Biochemist: A lone arginine stands out at this site, among helix residues that are mostly small or polar. The target is an acyl carrier protein from Methylococcaceae, and the binder is a nanobody, numbered sequentially rather than by an antibody scheme.

Target: MDKNTVIAQLAAHLQHSAPEQTGELTPDTPLLDDWFAHSMEVIQMVLFLEQRFGIKLGDADISADNFETLDALSDFVLAKLAG

Starting binder: QVQLAETGGGLVQPGGARTLSCAASESITSFELLGWYRQAPGKPRELVAEIDDDGDEYYGDSLKGRFTISRDNAANTVNLQMNNLAPEDTALYYCNAERILGYVVESYWGQGTQVTVSS

The two are predicted to dock like this:
Amino acid sequence: MDKNTVIAQLAAHLQHSAPEQTGELTPDTPLLDDWFAHSMEVIQMVLFLEQRFGIKLGDADISADNFETLDALSDFVLAKLAG
Amino acid sequence: QVQLAETGGGLVQPGGARTLSCAASESITSFELLGWYRQAPGKPRELVAEIDDDGDEYYGDSLKGRFTISRDNAANTVNLQMNNLAPEDTALYYCNAERILGYVVESYWGQGTQVTVSS
Repeated sequence: MDKNTVIAQLAAHLQHSAPEQTGELTPDTPLLDDWFAHSMEVIQMVLFLEQRFGIKLGDADISADNFETLDALSDFVLAKLAG
Repeated sequence: QVQLAETGGGLVQPGGARTLSCAASESITSFELLGWYRQAPGKPRELVAEIDDDGDEYYGDSLKGRFTISRDNAANTVNLQMNNLAPEDTALYYCNAERILGYVVESYWGQGTQVTVSS
């Protein structure tokens, strides 16, 4: 699975879970202030990542560095899939 | 600007089957993710099925293997085979396509096709 495919799957999930968001979504769009403004959105993304990609996230994985953009989150997913 | 056009909706008797088709104005091989969503009146939109560019298929939790997504590169369509339809499957069904082009995430939606299962 390549990075663009992961980004597309993450973007589809965000657009489905937050249909009221009208901001442009790019791999570099900051997510923490809008899409991940509340813990519910982060929890929903964690559940999606575990279900869709079959990976497990620990407390240290749920970090601003990993969740700040689709670019960062997709790199994190790919790293988990490789390890 | 990519256009998606859904066909195949209509009235179906309970237990019936139906195939929805989504035609794209550009090659469907250019998208990383193609999918179908549905929305019944008064309910949130929900995932029905997705297929990625590796051919991996993903289905919504409530659909229990009754639905099958496929793509036909020669016809340039993404299709949803629906079997054993029930009144609770009544909804507006939307085609969706996602593409990463340059450093932009492109998301396209069709206008939807209505599937109505008589009670």

Structural biologist: The structures and outcomes are all computed predictions, with no binding measurements behind them.

Biochemist: In the binder's CDR2, Glu50 forms a salt bridge with that arginine, target Arg52. Binder Tyr58 rests against it too and hydrogen-bonds to target Gln9. Could Glu50→Asp with Tyr58→Gln give a tighter hold?

Structural biologist: No, a far looser hold is predicted, with no reliable pose. A shorter acid may miss the arginine, and glutamine lacks the ring, but their effects can't be separated.

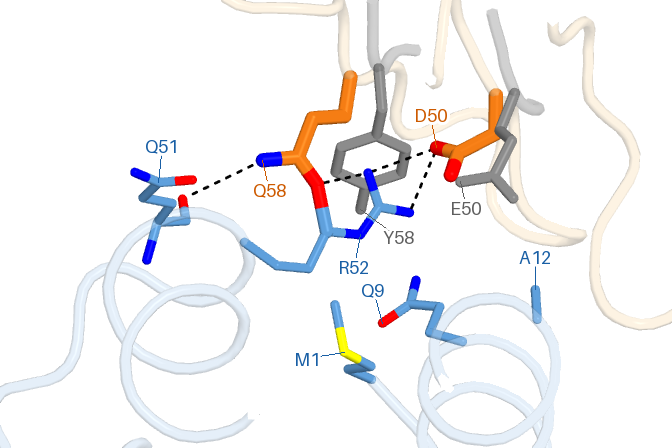
Glu50→Asp and Tyr58→Gln near target Gln9 and Arg52, with old side chains gray, new ones orange and target residues blue. Only one of the repeated predictions is pictured each time, with dashes for its possible hydrogen bonds; the description keeps to bonds found in a majority of the models.

Biochemist: Glu98 in CDR3 lies against target Ala12. Does Glu98→Val reduce affinity?

Structural biologist: No, it raises predicted affinity greatly, and this becomes the working design. Valine settles against target Ala8. These helix alanines offer nothing to offset a charge, so a compact hydrophobic side chain probably suits them better.

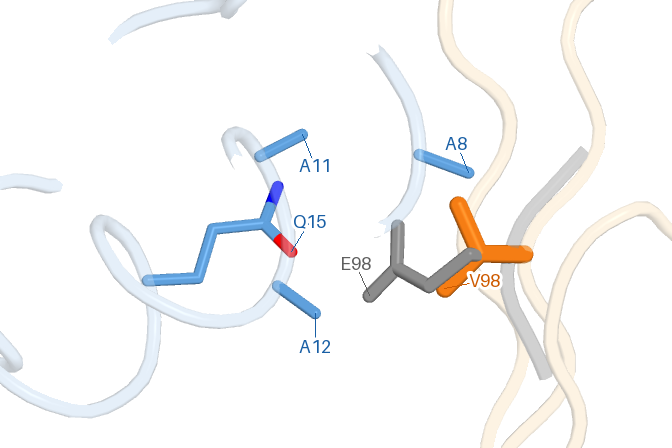
Glu98→Val beside target Ala8 and Ala12.

Biochemist: Binder Asp52 touches target Thr5 and hydrogen-bonds to target Gln9. Is Asp52→Asn, with Glu50→Thr and Tyr58→Phe at the arginine, an improvement?

Structural biologist: No, it's a large step backward in the prediction, and the binder has no dependable placement. Losing the salt bridge is a plausible cause, though three mutations came together.

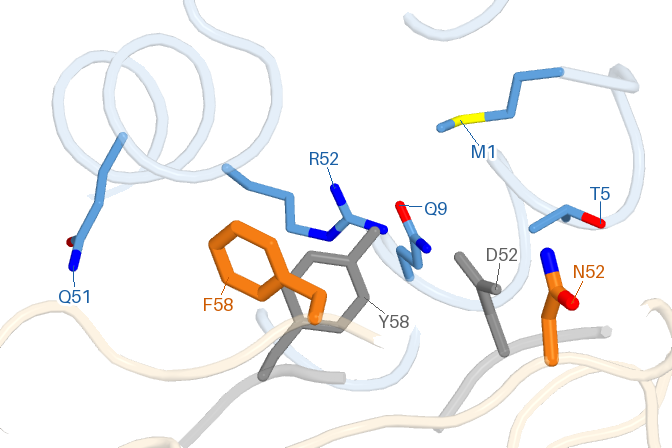
Tyr58→Phe and Asp52→Asn near target Thr5, Gln9 and Arg52.

Biochemist: Leu33 in CDR1 covers target Ala8 and Gln9, while Ser107 in CDR3 now just grazes target Gln15. Would binding be better or worse after Leu33→Tyr, Tyr58→Trp and Ser107→Thr?

Structural biologist: Much worse, as modelled, and no convincing pose emerges. Larger rings may crowd the target's helices, but no single mutation can be blamed.

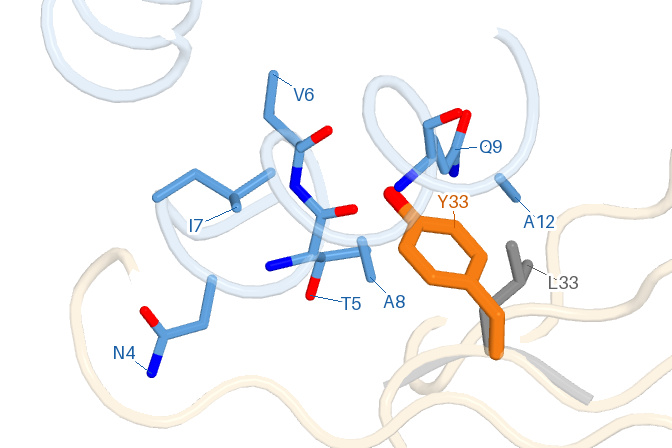
Leu33→Tyr, laid onto the earlier design's pose, near target Ala8 and Gln9.

Biochemist: In CDR3, Ile100 contacts target Asn4, Ile7 and Ala8, and Val105 meets the target loop at Leu25, Thr26 and Pro27. Would you keep or drop Ile100→Val with Val105→Ile?

Structural biologist: Keep it; predicted binding improves, and both join the working design. Val100 retains its partners, while Ile105 holds the loop and also reaches target Ile7 and Ala11. Binder Glu32 loses touch with target Ala8. Better filling between helix and loop is the likely benefit, though neither mutation is isolated.

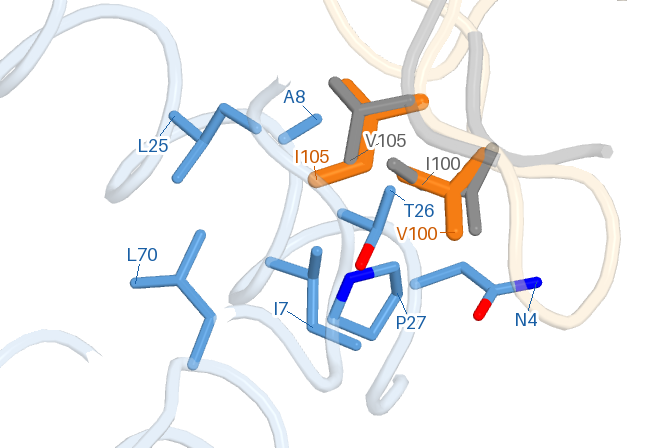
Ile100→Val and Val105→Ile against target Ile7, Ala8, Leu25 and Pro27.

Biochemist: Glu32 in CDR1 sits against target Asn4 and Thr5, and Tyr103 in CDR3 against target Asp28. Could Glu32→Asn, Tyr58→Phe and Tyr103→Asn tighten the hold?

Structural biologist: No, the predicted hold stays similar, so the working design stands. Asn32 keeps the same neighbours, Phe58 meets target Gln51 and Arg52, and Asn103 hydrogen-bonds to the backbone of target Asp28. Binder Asp53 stops packing against target Thr5, so gains and losses may cancel.

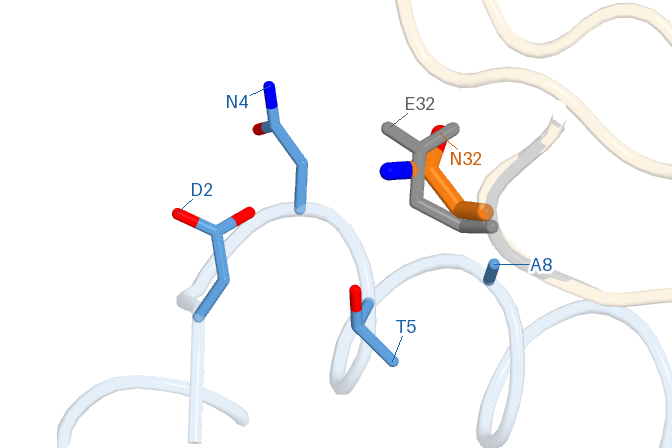
Glu32→Asn beside target Asn4 and Thr5.

Biochemist: Binder Tyr58 currently leans on target Gln9 and Arg52. Does Tyr58→Phe alone reduce affinity?

Structural biologist: No, computed affinity is about unchanged, and tyrosine stays. Phenylalanine touches the same residues, suggesting that the hydroxyl adds little here.

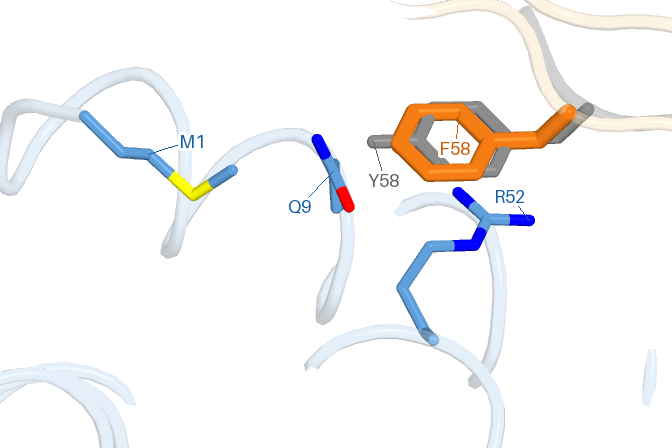
Tyr58→Phe next to target Gln9 and Arg52.

Biochemist: Is Leu33→Ile, at the contact with target Ala8 and Gln9, an improvement over the working design?

Structural biologist: No, it's a predicted step backward. Isoleucine keeps both partners, and binder Glu32 even regains target Ala8, so the contacts don't explain it. Branching nearer the backbone may fit less comfortably.

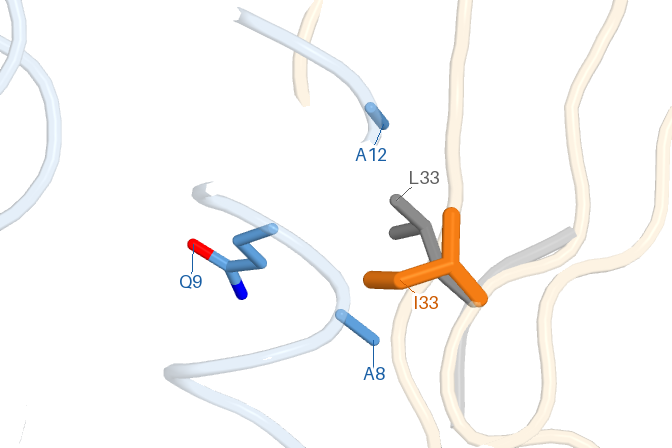
Leu33→Ile facing target Ala8, Gln9 and Ala12.

Biochemist: Binder Ile105 spans target Ile7, Ala11 and the loop from Leu25 to Pro27. Would binding be better or worse after Ile105→Ser?

Structural biologist: Far worse, by prediction. Serine only brushes target Ala11, Leu25 and Pro27. A small polar group probably leaves this hydrophobic patch poorly covered, and here the loss belongs to one mutation.

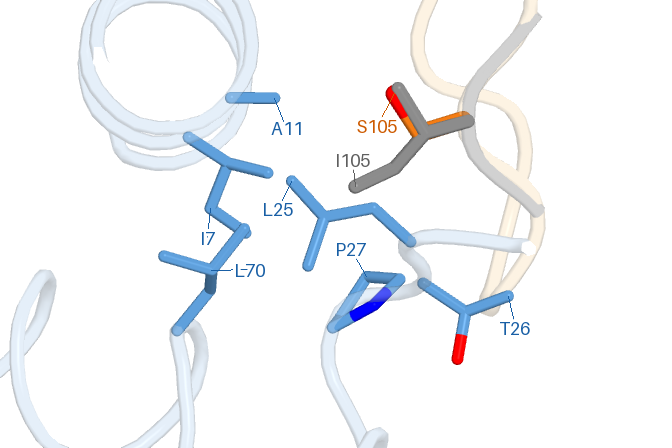
Ile105→Ser among target Ile7, Ala11, Leu25 and Pro27.

Biochemist: Its neighbour Val104 makes only glancing contact with target Pro27. Would you keep or drop Val104→Arg?

Structural biologist: Either way; predicted binding hardly shifts, and the working design retains valine. Arginine also just skims that proline, so the position seems peripheral enough to tolerate a long, charged side chain.

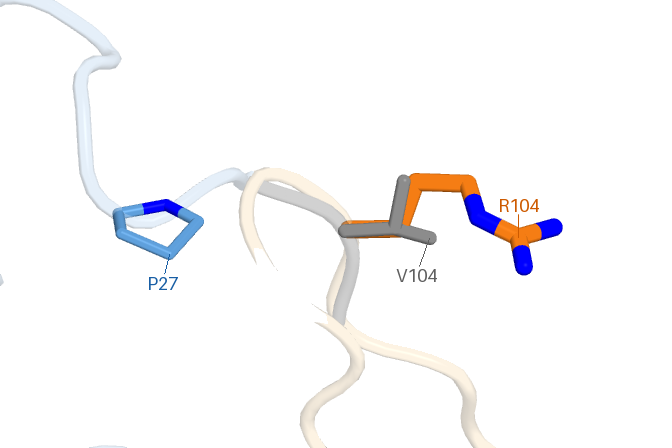
Val104→Arg near target Pro27.

Biochemist: Binder Glu106 has no lasting target contact. Could Glu106→Arg tighten the hold, together with Tyr58→Phe by target Gln9 and Arg52, and Tyr103→Asn by target Asp28?

Structural biologist: No, a looser hold is expected. Arg106 finds no steady partner, Asn103 merely grazes the target loop, and Phe58 meets target Gln51 and Arg52. Binder Asp56 gains a salt bridge to that arginine, while binder Asp53 loses its packing against target Thr5. The other two mutations were tolerated alongside Glu32→Asn, which casts suspicion on the charge reversal without proving it responsible.

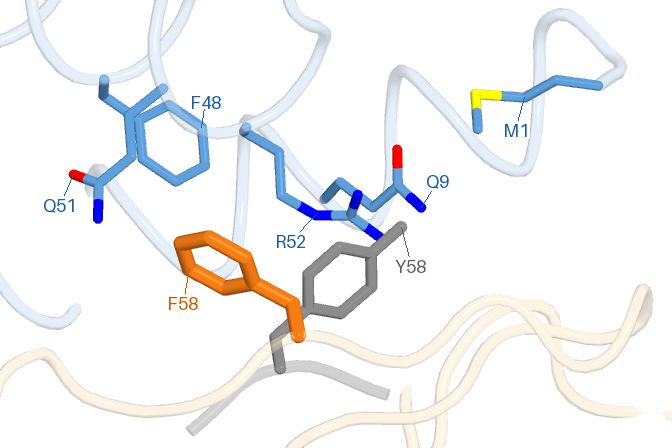
Tyr58→Phe near target Gln9, Gln51 and Arg52.

Biochemist: Binder Glu50 pairs with the arginine, Asp52 engages target Thr5 and Gln9, and Val100 covers target Asn4, Ile7 and Ala8. Does combining Glu50→Gln, Asp52→Ser and Val100→Pro reduce affinity?

Structural biologist: Yes, predicted affinity falls sharply. Pro100 keeps its partners, but Gln50 loses the salt bridge and scarcely reaches target Ala12, while Ser52 only skims the old contacts. Binder Tyr58 leaves target Gln9, and binder Asp56 pairs with the arginine without rescuing the variant. Weakened CDR2 contacts may be responsible, though proline could also strain CDR3.

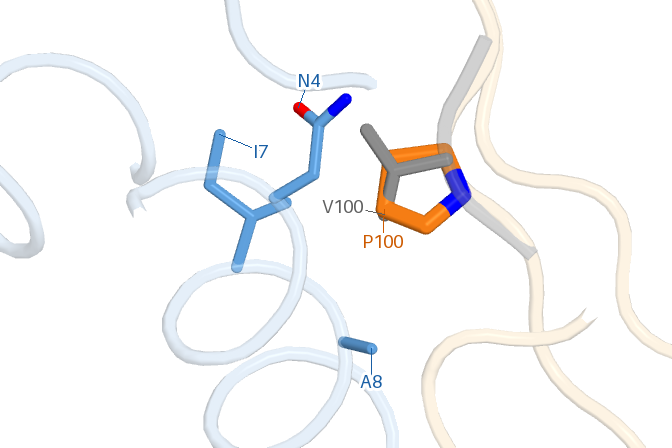
Val100→Pro against target Asn4, Ile7 and Ala8.

Biochemist: Is Tyr58→Ser, replacing the ring against target Gln9 and Arg52, an improvement?

Structural biologist: No, modelled binding takes a step backward. Serine still touches the arginine but loses the glutamine. Since phenylalanine is tolerated, the ring's broad packing surface is probably what counts.

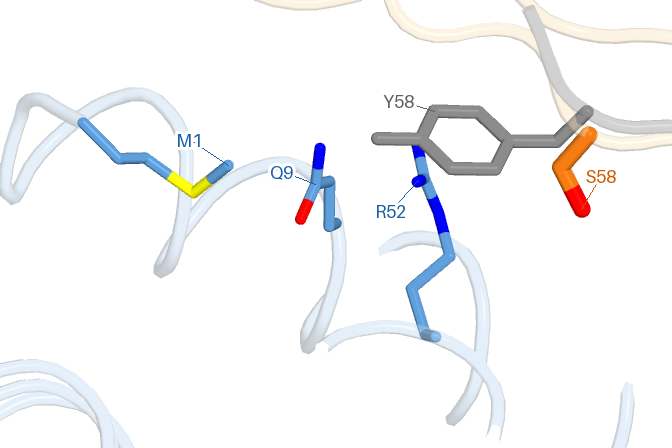
Tyr58→Ser beside target Gln9 and Arg52.

Biochemist: Asp54 in CDR2 hardly reaches target Met1. Would binding be better or worse after Asp54→Phe, plus Leu33→Met over target Ala8 and Gln9, and Glu50→Thr at the salt bridge?

Structural biologist: Much worse, the prediction says. Met33 adds target Ala12 and Phe54 covers target Met1, Asp2 and Thr5, but Thr50 has no stable contact. Binder Asp52 takes up the arginine, binder Tyr58 trades target Gln9 for a hydrogen bond to target Gln51, and binder Asp53 stops packing against target Thr5. Extra contacts need not mean a better fit. Losing Glu50 is again a suspect, though never in isolation.

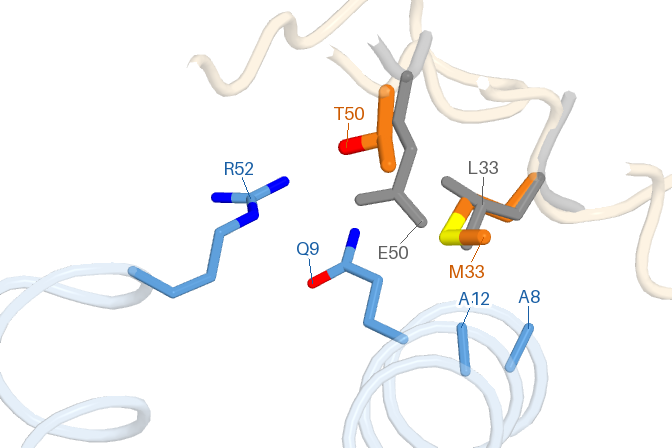
Leu33→Met and Glu50→Thr near target Ala8, Gln9, Ala12 and Arg52.

Biochemist: Binder Asp52 still meets target Thr5 and Gln9, Tyr103 rests on target Asp28, and Ser107 grazes target Gln15. Would you keep or drop the variant with Asp52→Leu, Tyr103→Asn and Ser107→Thr?

Structural biologist: Keep it; computed binding improves, and all three enter the working design. Leu52 gives up a hydrogen bond but lies against target Thr5 and Gln9, as binder Tyr58 leaves that glutamine. Asn103 hydrogen-bonds to both backbone and side chain of target Asp28, and Thr107 packs against and hydrogen-bonds to target Gln15. Nonpolar packing and better-placed polar groups may both help, but the credit can't be divided.

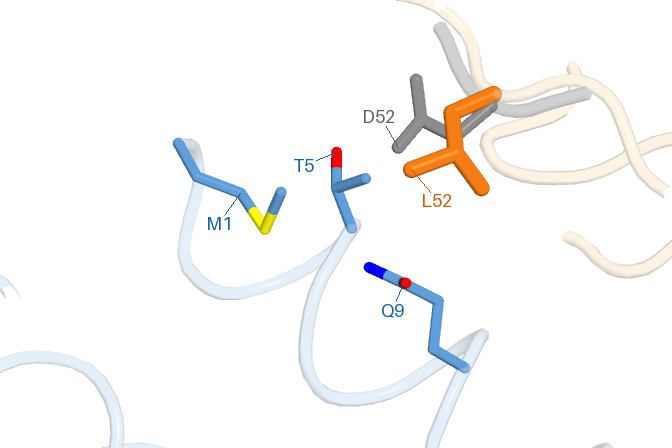
Asp52→Leu beside target Met1, Thr5 and Gln9.

Biochemist: Binder Tyr58 now leans only on target Arg52. Could Tyr58→Asp give a tighter hold?

Structural biologist: No, the predicted hold is looser, although Asp58 and binder Asp56 both form salt bridges with the arginine. Binder Glu50 already pairs with it, so further acids may repel one another while the ring's surface is lost.

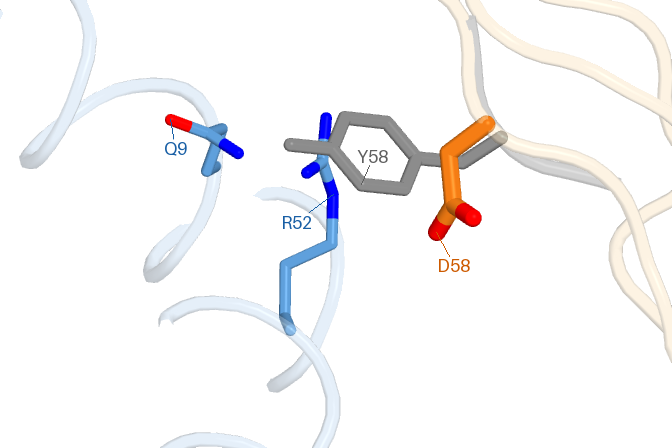
Tyr58→Asp near target Gln9 and Arg52.

Biochemist: Which design comes out best overall?

Structural biologist: The working design carrying Asp52→Leu, Glu98→Val, Ile100→Val, Tyr103→Asn, Val105→Ile and Ser107→Thr. It is predicted to bind far better than the start, with a confidently modelled interface.

Final binder: QVQLAETGGGLVQPGGARTLSCAASESITSFELLGWYRQAPGKPRELVAEILDDGDEYYGDSLKGRFTISRDNAANTVNLQMNNLAPEDTALYYCNAVRVLGNVIETYWGQGTQVTVSS

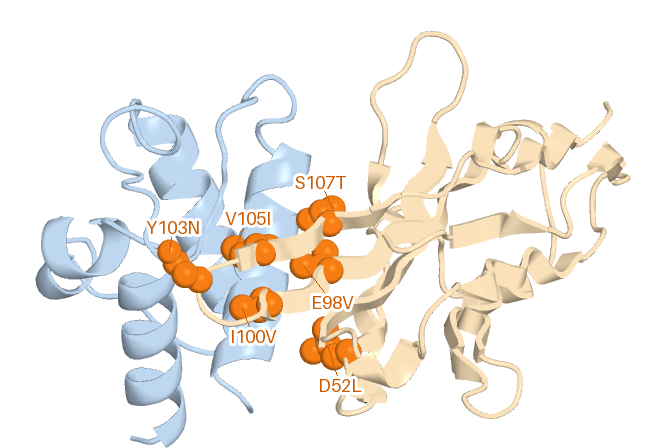
The final complex, with the target pale blue, the binder pale orange and side chains that differ from the start as orange spheres.

Biochemist: So what does this target want from a binder?

Structural biologist: The predictions favor hydrophobic side chains along the target's first helix and the nearby loop. The clearest cases are binder Val98 against target Ala8 and binder Ile105 between helix and loop, with leucine preferred over isoleucine at binder position 33. At target Arg52, they favor tyrosine or phenylalanine at binder position 58 and probably glutamate at 50. Binder Leu52 and Val100 supply packing, and Asn103 and Thr107 supply hydrogen bonds, though their support comes only from combined mutations.

On the binder, the predictions argue against glutamate at 98, serine at 105, and trading the ring at 58 for serine or aspartate, even when that buys a salt bridge.